User: What surface of the target does this antibody Fv cover? The target is a bacterial addiction module toxin of the RelE/StbE family.

Target sequence: MSFALVTTQHFERRARKFLRKHPDLRQALRDTLDGLCRDPFQPKLKLHPLSGNLGGVQAVSVTYSYRVTLLVRVTEQEIVLLDIGTHDEVYR

Starting design: VH: QVQLVQSGAEVKKPGASVKVSCKAFGYNFNRLDMHWVRQAPGQGLEWVGWIDPIIGDTNYAQKFQGRVTMTRDTSISTAYMELSRLRSDDTAVYYCARYYSSSPALDIWGQGTMVTVSS VL: DIQMTQSPSSVSASVGDRVTIACRASESIGTILNWYQQRPGKAPQLLIYAASNLQSGVPSRFSGSGSGTDFTLTINSLQPEDFATYYCQQSYNQPFTFGGGTKLEIK

In silico complex, binder last:
Amino acid sequence: MSFALVTTQHFERRARKFLRKHPDLRQALRDTLDGLCRDPFQPKLKLHPLSGNLGGVQAVSVTYSYRVTLLVRVTEQEIVLLDIGTHDEVYR
Amino acid sequence: QVQLVQSGAEVKKPGASVKVSCKAFGYNFNRLDMHWVRQAPGQGLEWVGWIDPIIGDTNYAQKFQGRVTMTRDTSISTAYMELSRLRSDDTAVYYCARYYSSSPALDIWGQGTMVTVSS
Amino acid sequence: DIQMTQSPSSVSASVGDRVTIACRASESIGTILNWYQQRPGKAPQLLIYAASNLQSGVPSRFSGSGSGTDFTLTINSLQPEDFATYYCQQSYNQPFTFGGGTKLEIK
């Protein structure tokens, strides 16, 4: 199963700031995004609802401390990347 | 409940400046960008720009570049928009609106601040 | 800048009718298209985000669809409280841009 990633200028700005603050996590973020392209449902990504609403925004783990939020559009085989941040920053 | 409360209506003369405030309640002000949108009487919505409340970065629509300044005071969860060298065509309702990146949309809006520019 | 074109600019309909409103982007925005309702004298309220996702608390008679450049908002079984102006808005690229609005009048 293969998915295309769709970004926004907001996500790109947040990702650049994330990588400036955490340059050691560049490969972890790349691995997360590559994994999303291959199969967003794989267990190591820990895909889960952000608020518990069905069909709503979901999150995947970059590390224990950091998440990427996204929308999965299964029919279109697209993943819309929304934000990146700490657990507390993205789960509220 | 999440709420944005804006300062009251302003009447200004051409050439003056106006500063509108937007106080956030019910969420962590520092987590989410604040946007400003205006609406001239009987007209549609026009995006002015945003501010990142933590670091103070801004981005403005080009039409306002050089005349608008967005700031914030994180200690009182308040965003500000200042527009200078006012013209009559700046008469509008000015809204603050929270950008919820995980939607990704302007999900909560202030009540609006009418700014009237007249001679 | 991405131009958003809404049609029609106004529509009159009766309670119980189905209404559709179109929004076209000047270039592809994927699904990063939102819909807002603005009642007279009030601030806009978010209805639909990312083309098709209903905001919490929005009645299920509202729906959205589309991707790329062409999007629609549909209101099934129109109610009296749906009298308002509707705006589409892209949040893909800055500056964020809005459609010109569609005024819905209830007969």

Expert: It covers a basic helical patch around H10, R13 and K17, a neighboring sheet bearing V80, L82 and D83, and part of the C-terminal tail. All structures here are computed, and every binding outcome is inferred from them, with nothing measured. Binder residues carry H: or L: for the heavy or light chain, while target residues have no prefix. Numbering is sequential along each chain. Each variant is compared with the incumbent, the best design so far.

User: What does H:S101→L do in CDR-H3?

Expert: It causes a large predicted loss. The serine sits against H10 and D83 and hydrogen-bonds to D83. Leucine lacks the hydroxyl and may be too bulky for this polar spot, but the variant cannot be placed reliably on the target, so its contacts are unknown.

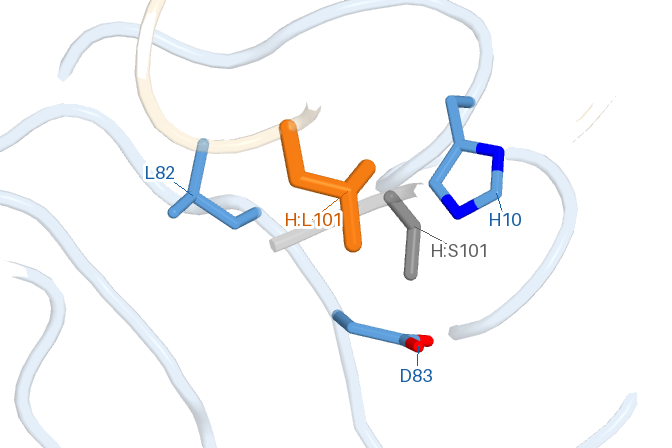
H:S101→L near H10, L82 and D83, with the old side chain gray, the new one orange and target residues blue. Dashes in these pictures mark polar contacts in a single prediction; the description keeps to bonds found in a majority of the models.

User: And L:Q94→D in CDR-L3?

Expert: Predicted binding is improved, and this variant becomes the incumbent. Both residues hydrogen-bond to Q9 through their backbone, so the direct contact does not explain the gain. Elsewhere, H:L32 now meets R92. A negative charge may suit the nearby basic helix.

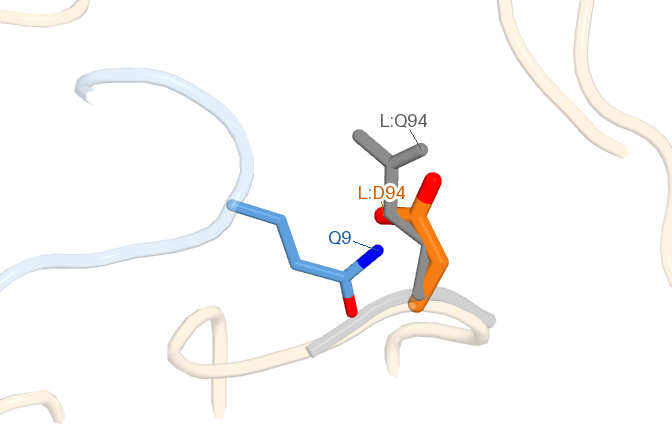
L:Q94→D beside target Q9.

User: What about H:W50→Q in CDR-H2?

Expert: Predicted binding is reduced. Tryptophan lays its broad ring against R13, which glutamine only grazes. The H:L32 contact with R92 also goes, as do hydrogen bonds from H:S102 to T69 and from L:N53 to the G55 backbone. In this background, the ring may help seat the wider interface.

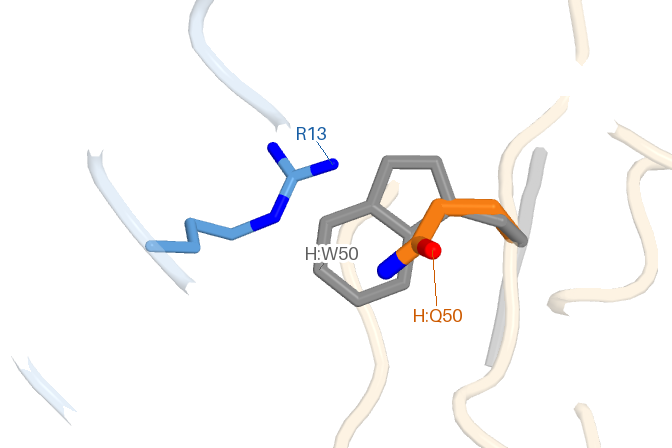
H:W50→Q beside target R13.

User: How does H:I55→D fare in the same loop?

Expert: It brings a predicted gain and is carried forward. In the incumbent, isoleucine has no consistent partner, whereas aspartate forms a salt bridge with K17. With H:D52 and H:D57 nearby, it probably strengthens an acidic cluster around that lysine.

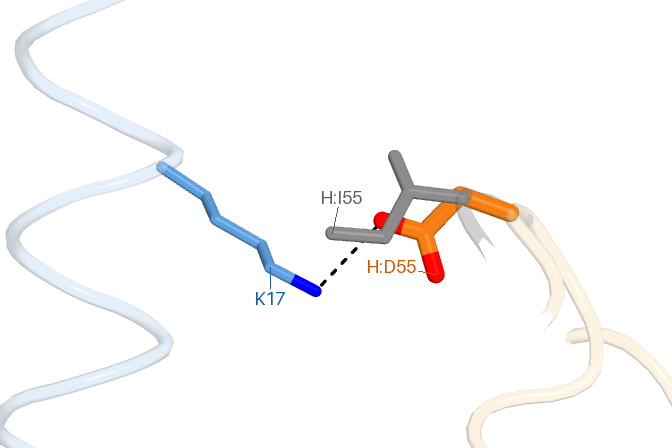
H:I55→D beside target K17.

User: What happens with L:N93→S in CDR-L3?

Expert: Predicted binding is essentially unchanged, so the incumbent stays. Serine rests against Q9, which asparagine only brushes, but L:I32 loses its contact with T8. These small shifts may offset each other.

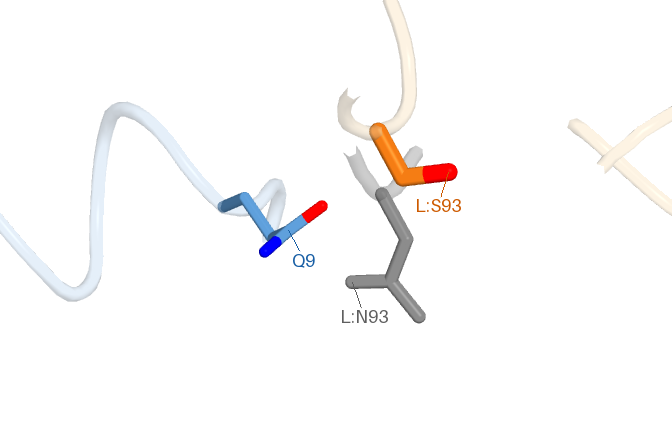
L:N93→S beside target Q9.

User: And H:P104→F in CDR-H3?

Expert: Predicted binding is sharply reduced. Proline rests on L82. Phenylalanine reaches L71 and V80 as well, but L:I32 loses its own contact with V80. Although the ring suits a hydrophobic patch chemically, it may crowd the light chain, and removing proline may loosen the loop.

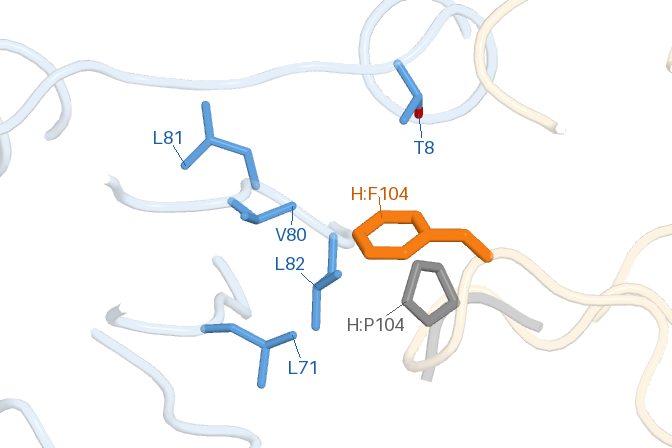
H:P104→F near target L71, V80 and L82.

User: What does L:S52→G do in CDR-L2?

Expert: It leaves predicted binding about level. Glycine gives up the serine's hydrogen bond to R73, and L:I32 leaves T8, while L:Y92 gains contact with V6 and L:N93 with Q9. That particular hydrogen bond appears dispensable.

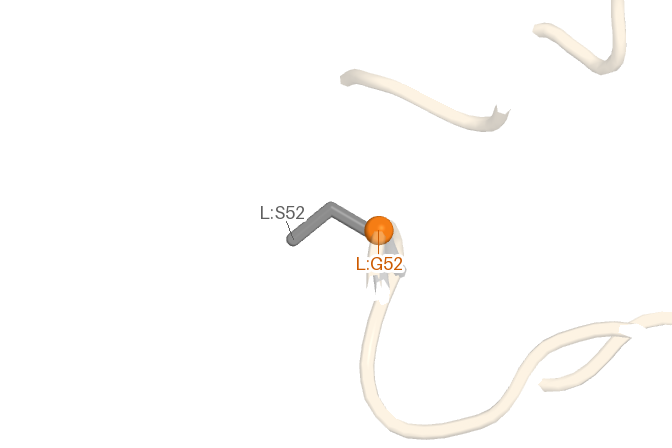
L:S52→G, with the old binder overlaid on the new pose and no target residue close enough to draw.

User: And its neighbor, L:N53→E?

Expert: There is no clear predicted change. Asparagine skims G55 and G56, while glutamate settles against G55 without finding a charged partner. Elsewhere, L:Y92 meets V6, L:I32 loses T8, and H:R98 approaches the similarly charged R92. The edit is not kept.

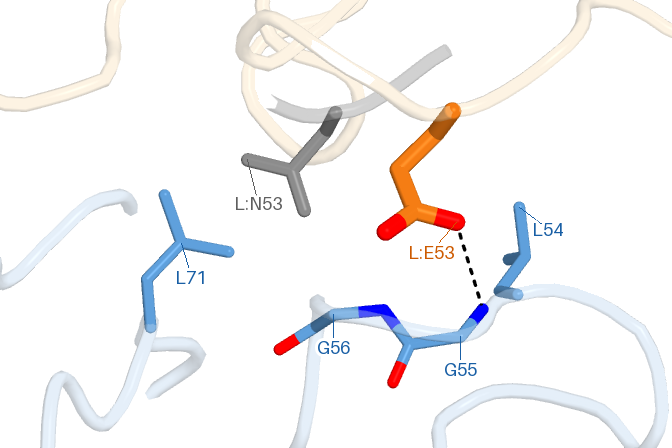
L:N53→E near target L54, G55 and G56.

User: What if the charge in CDR-L3 is reversed with L:D94→R?

Expert: The result is a predicted loss. Arginine keeps the backbone hydrogen bond and packing with Q9 and even adds a hydrogen bond to it. L:N93 also meets Q9, while L:I32 loses T8. These contacts do not readily explain the loss, but charge could: aspartate outranks both glutamine and arginine beside this basic helix.

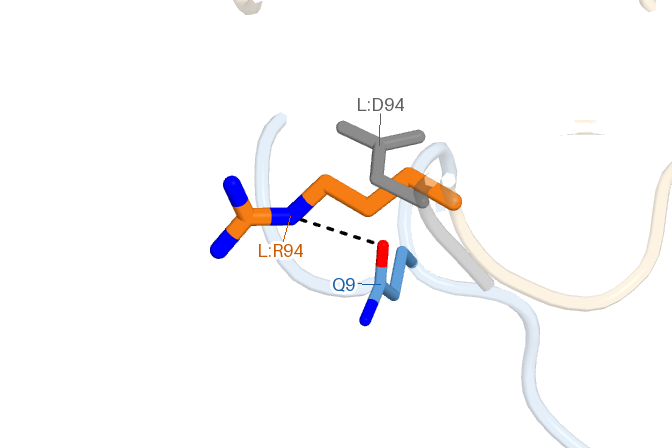
L:D94→R beside target Q9.

User: How does H:W50→Q behave now that H:D55 is present?

Expert: This time predicted binding is roughly unchanged, and tryptophan stays. Glutamine again makes little contact with R13. That arginine loses its salt bridges to H:D33 and H:D52 but gains one to L:D94, which may compensate. H:S101 also meets H10, and H:R98 nears R92. The ring's value seems to depend on its surroundings.

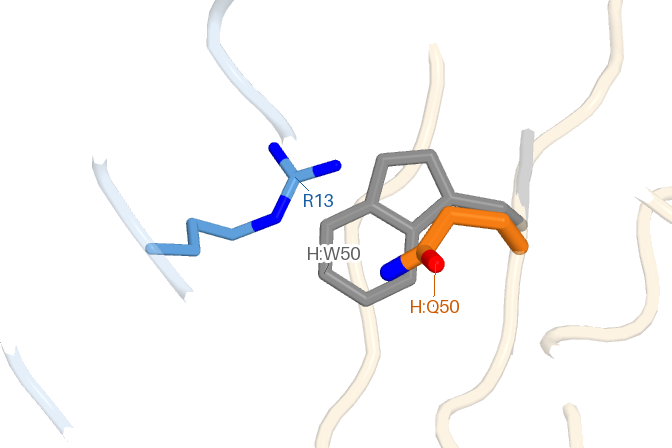
H:W50→Q with target R13.

User: What about H:S102→K in CDR-H3?

Expert: Predicted binding holds steady, and the edit is not adopted. Serine hydrogen-bonds to T69. The longer lysine instead lies against L50 and V90 and bonds to the backbone of V90 and R92, apparently an even trade.

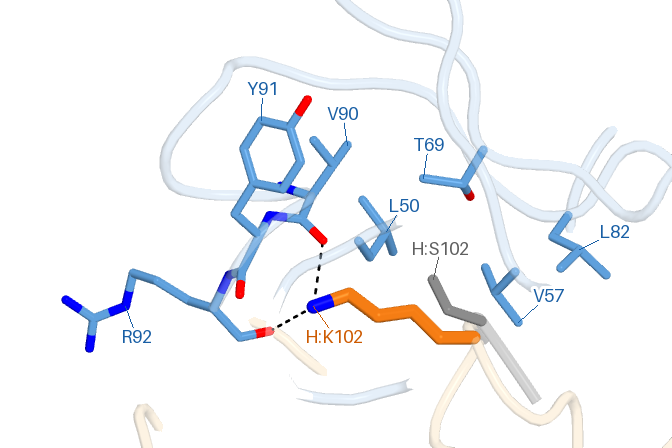
H:S102→K among target L50, T69, V90 and R92.

User: And H:D33→I in CDR-H1?

Expert: This variant shows a predicted loss. Aspartate forms a salt bridge with R13, whereas isoleucine only brushes H10. H:S101 gains contact with H10, but that seems a poor substitute for pairing the arginine's charge.

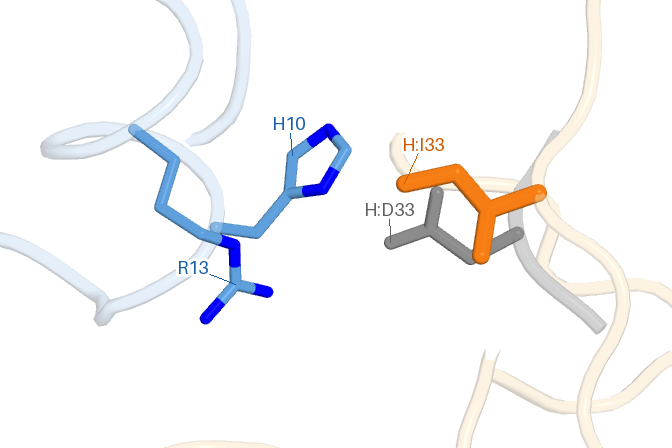
H:D33→I near target H10 and R13.

User: What does the framework edit L:Y49→D do?

Expert: It is about neutral for predicted binding. Tyrosine hydrogen-bonds to the G55 backbone, while aspartate finds no lasting partner, and L:Y92 gains contact with V6. This bond to the target's loop does not look essential, though the incumbent retains it.

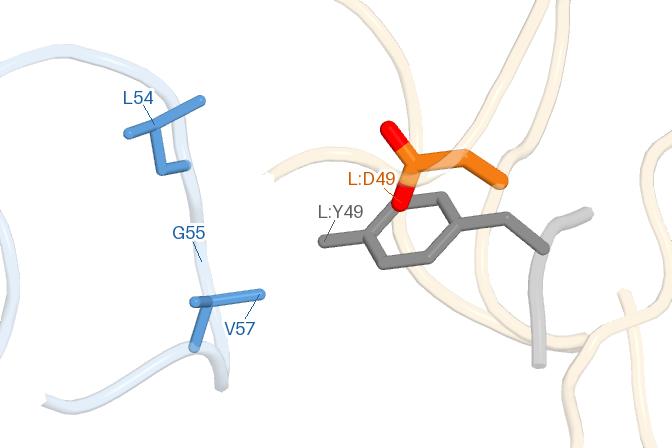
L:Y49→D near target L54, G55 and V57.

User: Back in CDR-H3, how does H:S102→T fare?

Expert: Neither a gain nor a loss is predicted, so serine remains. Threonine, with its extra methyl group, touches L50 and V57 in place of the hydrogen bond to T69. Together with the lysine variant, this suggests a position that can engage the target in several ways.

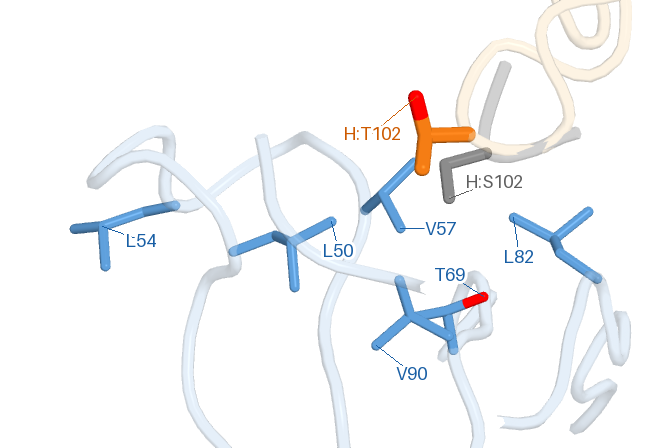
H:S102→T among target L50, V57 and T69.

User: And L:I32→N in CDR-L1?

Expert: Predicted binding is reduced. Isoleucine fits against T8 and V80, while asparagine makes only glancing contact with these and L82, although L:N93 gains contact with Q9. A polar amide is probably a poorer cover for this largely nonpolar patch.

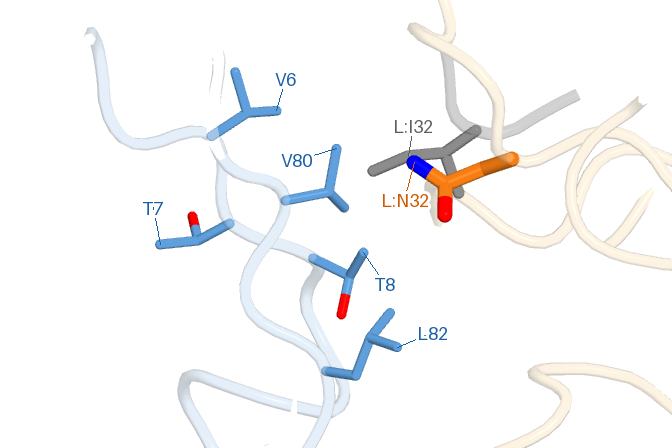
L:I32→N near target T8, V80 and L82.

User: What happens with H:P104→Y in CDR-H3?

Expert: A large loss is predicted. Tyrosine adds V80 to the proline's L82 contact, and H:S102 meets V57, but L:I32 is again parted from V80. Both aromatic edits share this pattern, which supports crowding or a need for proline's rigidity without distinguishing between them.

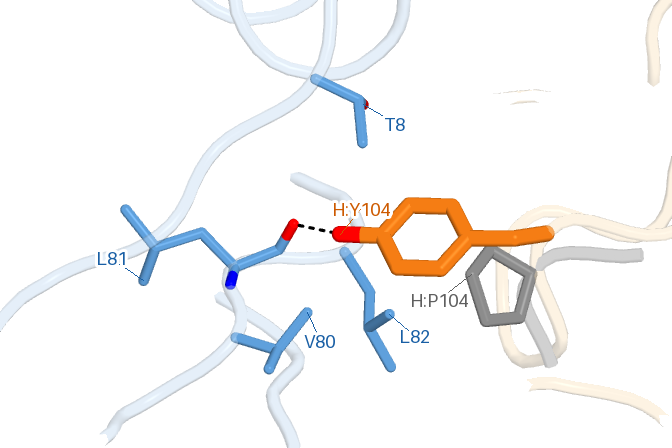
H:P104→Y near target T8, V80 and L82.

User: What about L:G30→S in CDR-L1?

Expert: It gives a predicted gain and joins the incumbent. Glycine has no stable contact, whereas serine hydrogen-bonds to both R73 and E78. A hydroxyl can accept and donate hydrogen bonds, which plausibly suits this oppositely charged pair while adding little bulk.

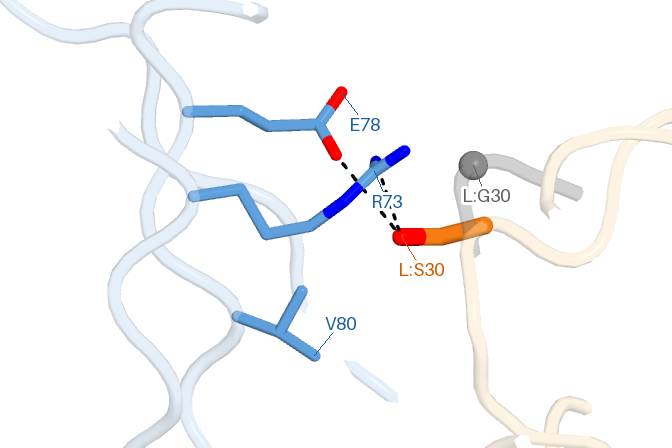
L:G30→S near target R73, E78 and V80.

User: And H:Y99→E in CDR-H3?

Expert: Predicted binding is greatly reduced. Tyrosine lies against H10. Glutamate hydrogen-bonds to that histidine instead, and H:P104 loses its contact with L82. The ring may both cover H10 and brace the loop, roles that a flexible acid would fill poorly.

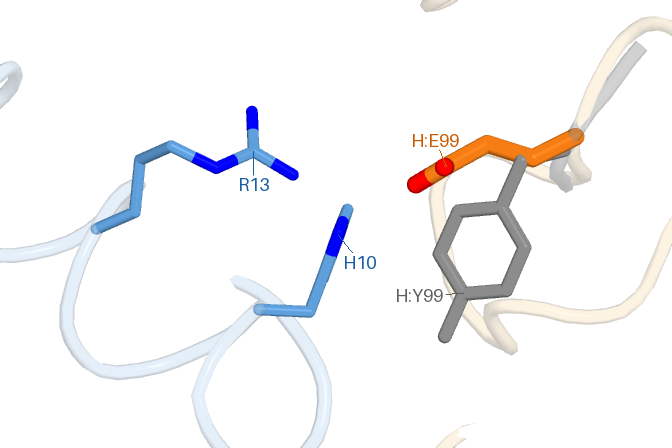
H:Y99→E near target H10 and R13.

User: Which design ranks highest overall?

Expert: The one carrying H:I55→D/L:G30→S/L:Q94→D. It shows a large predicted gain over the start, and its interface is modelled with confidence.

Final design: VH: QVQLVQSGAEVKKPGASVKVSCKAFGYNFNRLDMHWVRQAPGQGLEWVGWIDPIDGDTNYAQKFQGRVTMTRDTSISTAYMELSRLRSDDTAVYYCARYYSSSPALDIWGQGTMVTVSS VL: DIQMTQSPSSVSASVGDRVTIACRASESISTILNWYQQRPGKAPQLLIYAASNLQSGVPSRFSGSGSGTDFTLTINSLQPEDFATYYCQQSYNDPFTFGGGTKLEIK

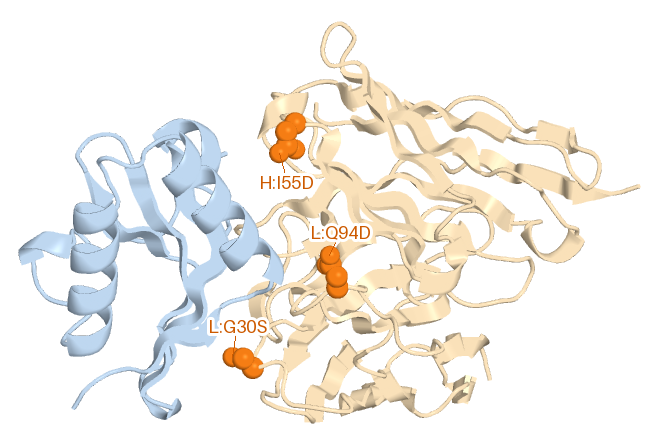
The whole final complex, with the target pale blue, the binder pale orange and side chains that differ from the start as orange spheres.

User: What does this target want from a binder?

Expert: The predictions favor acidic residues facing the basic helix: H:D33 and H:D52 at R13, and H:D52, H:D55 and H:D57 at K17. They also prefer aspartate at L:94, beside Q9, and serine at L:30 to bridge R73 and E78.

In the center, they favor a close fit, with aromatic H:Y99 against H10, small polar H:S101 at D83, compact H:P104 on L82 and hydrophobic L:I32 over T8 and V80. H:W50 is the safer choice against R13, though its advantage depends on the background. H:102, L:49, L:52, L:53 and L:93 tolerate the edits tried without clear benefit.

The predictions disfavor aromatic bulk at H:104, leucine at H:101 and glutamate at H:99 most strongly, followed by a polar amide at L:32, a nonpolar residue at H:33 and positive charge at L:94. Extra contacts alone do not ensure a predicted gain, especially when a larger side chain displaces a neighbor from the target.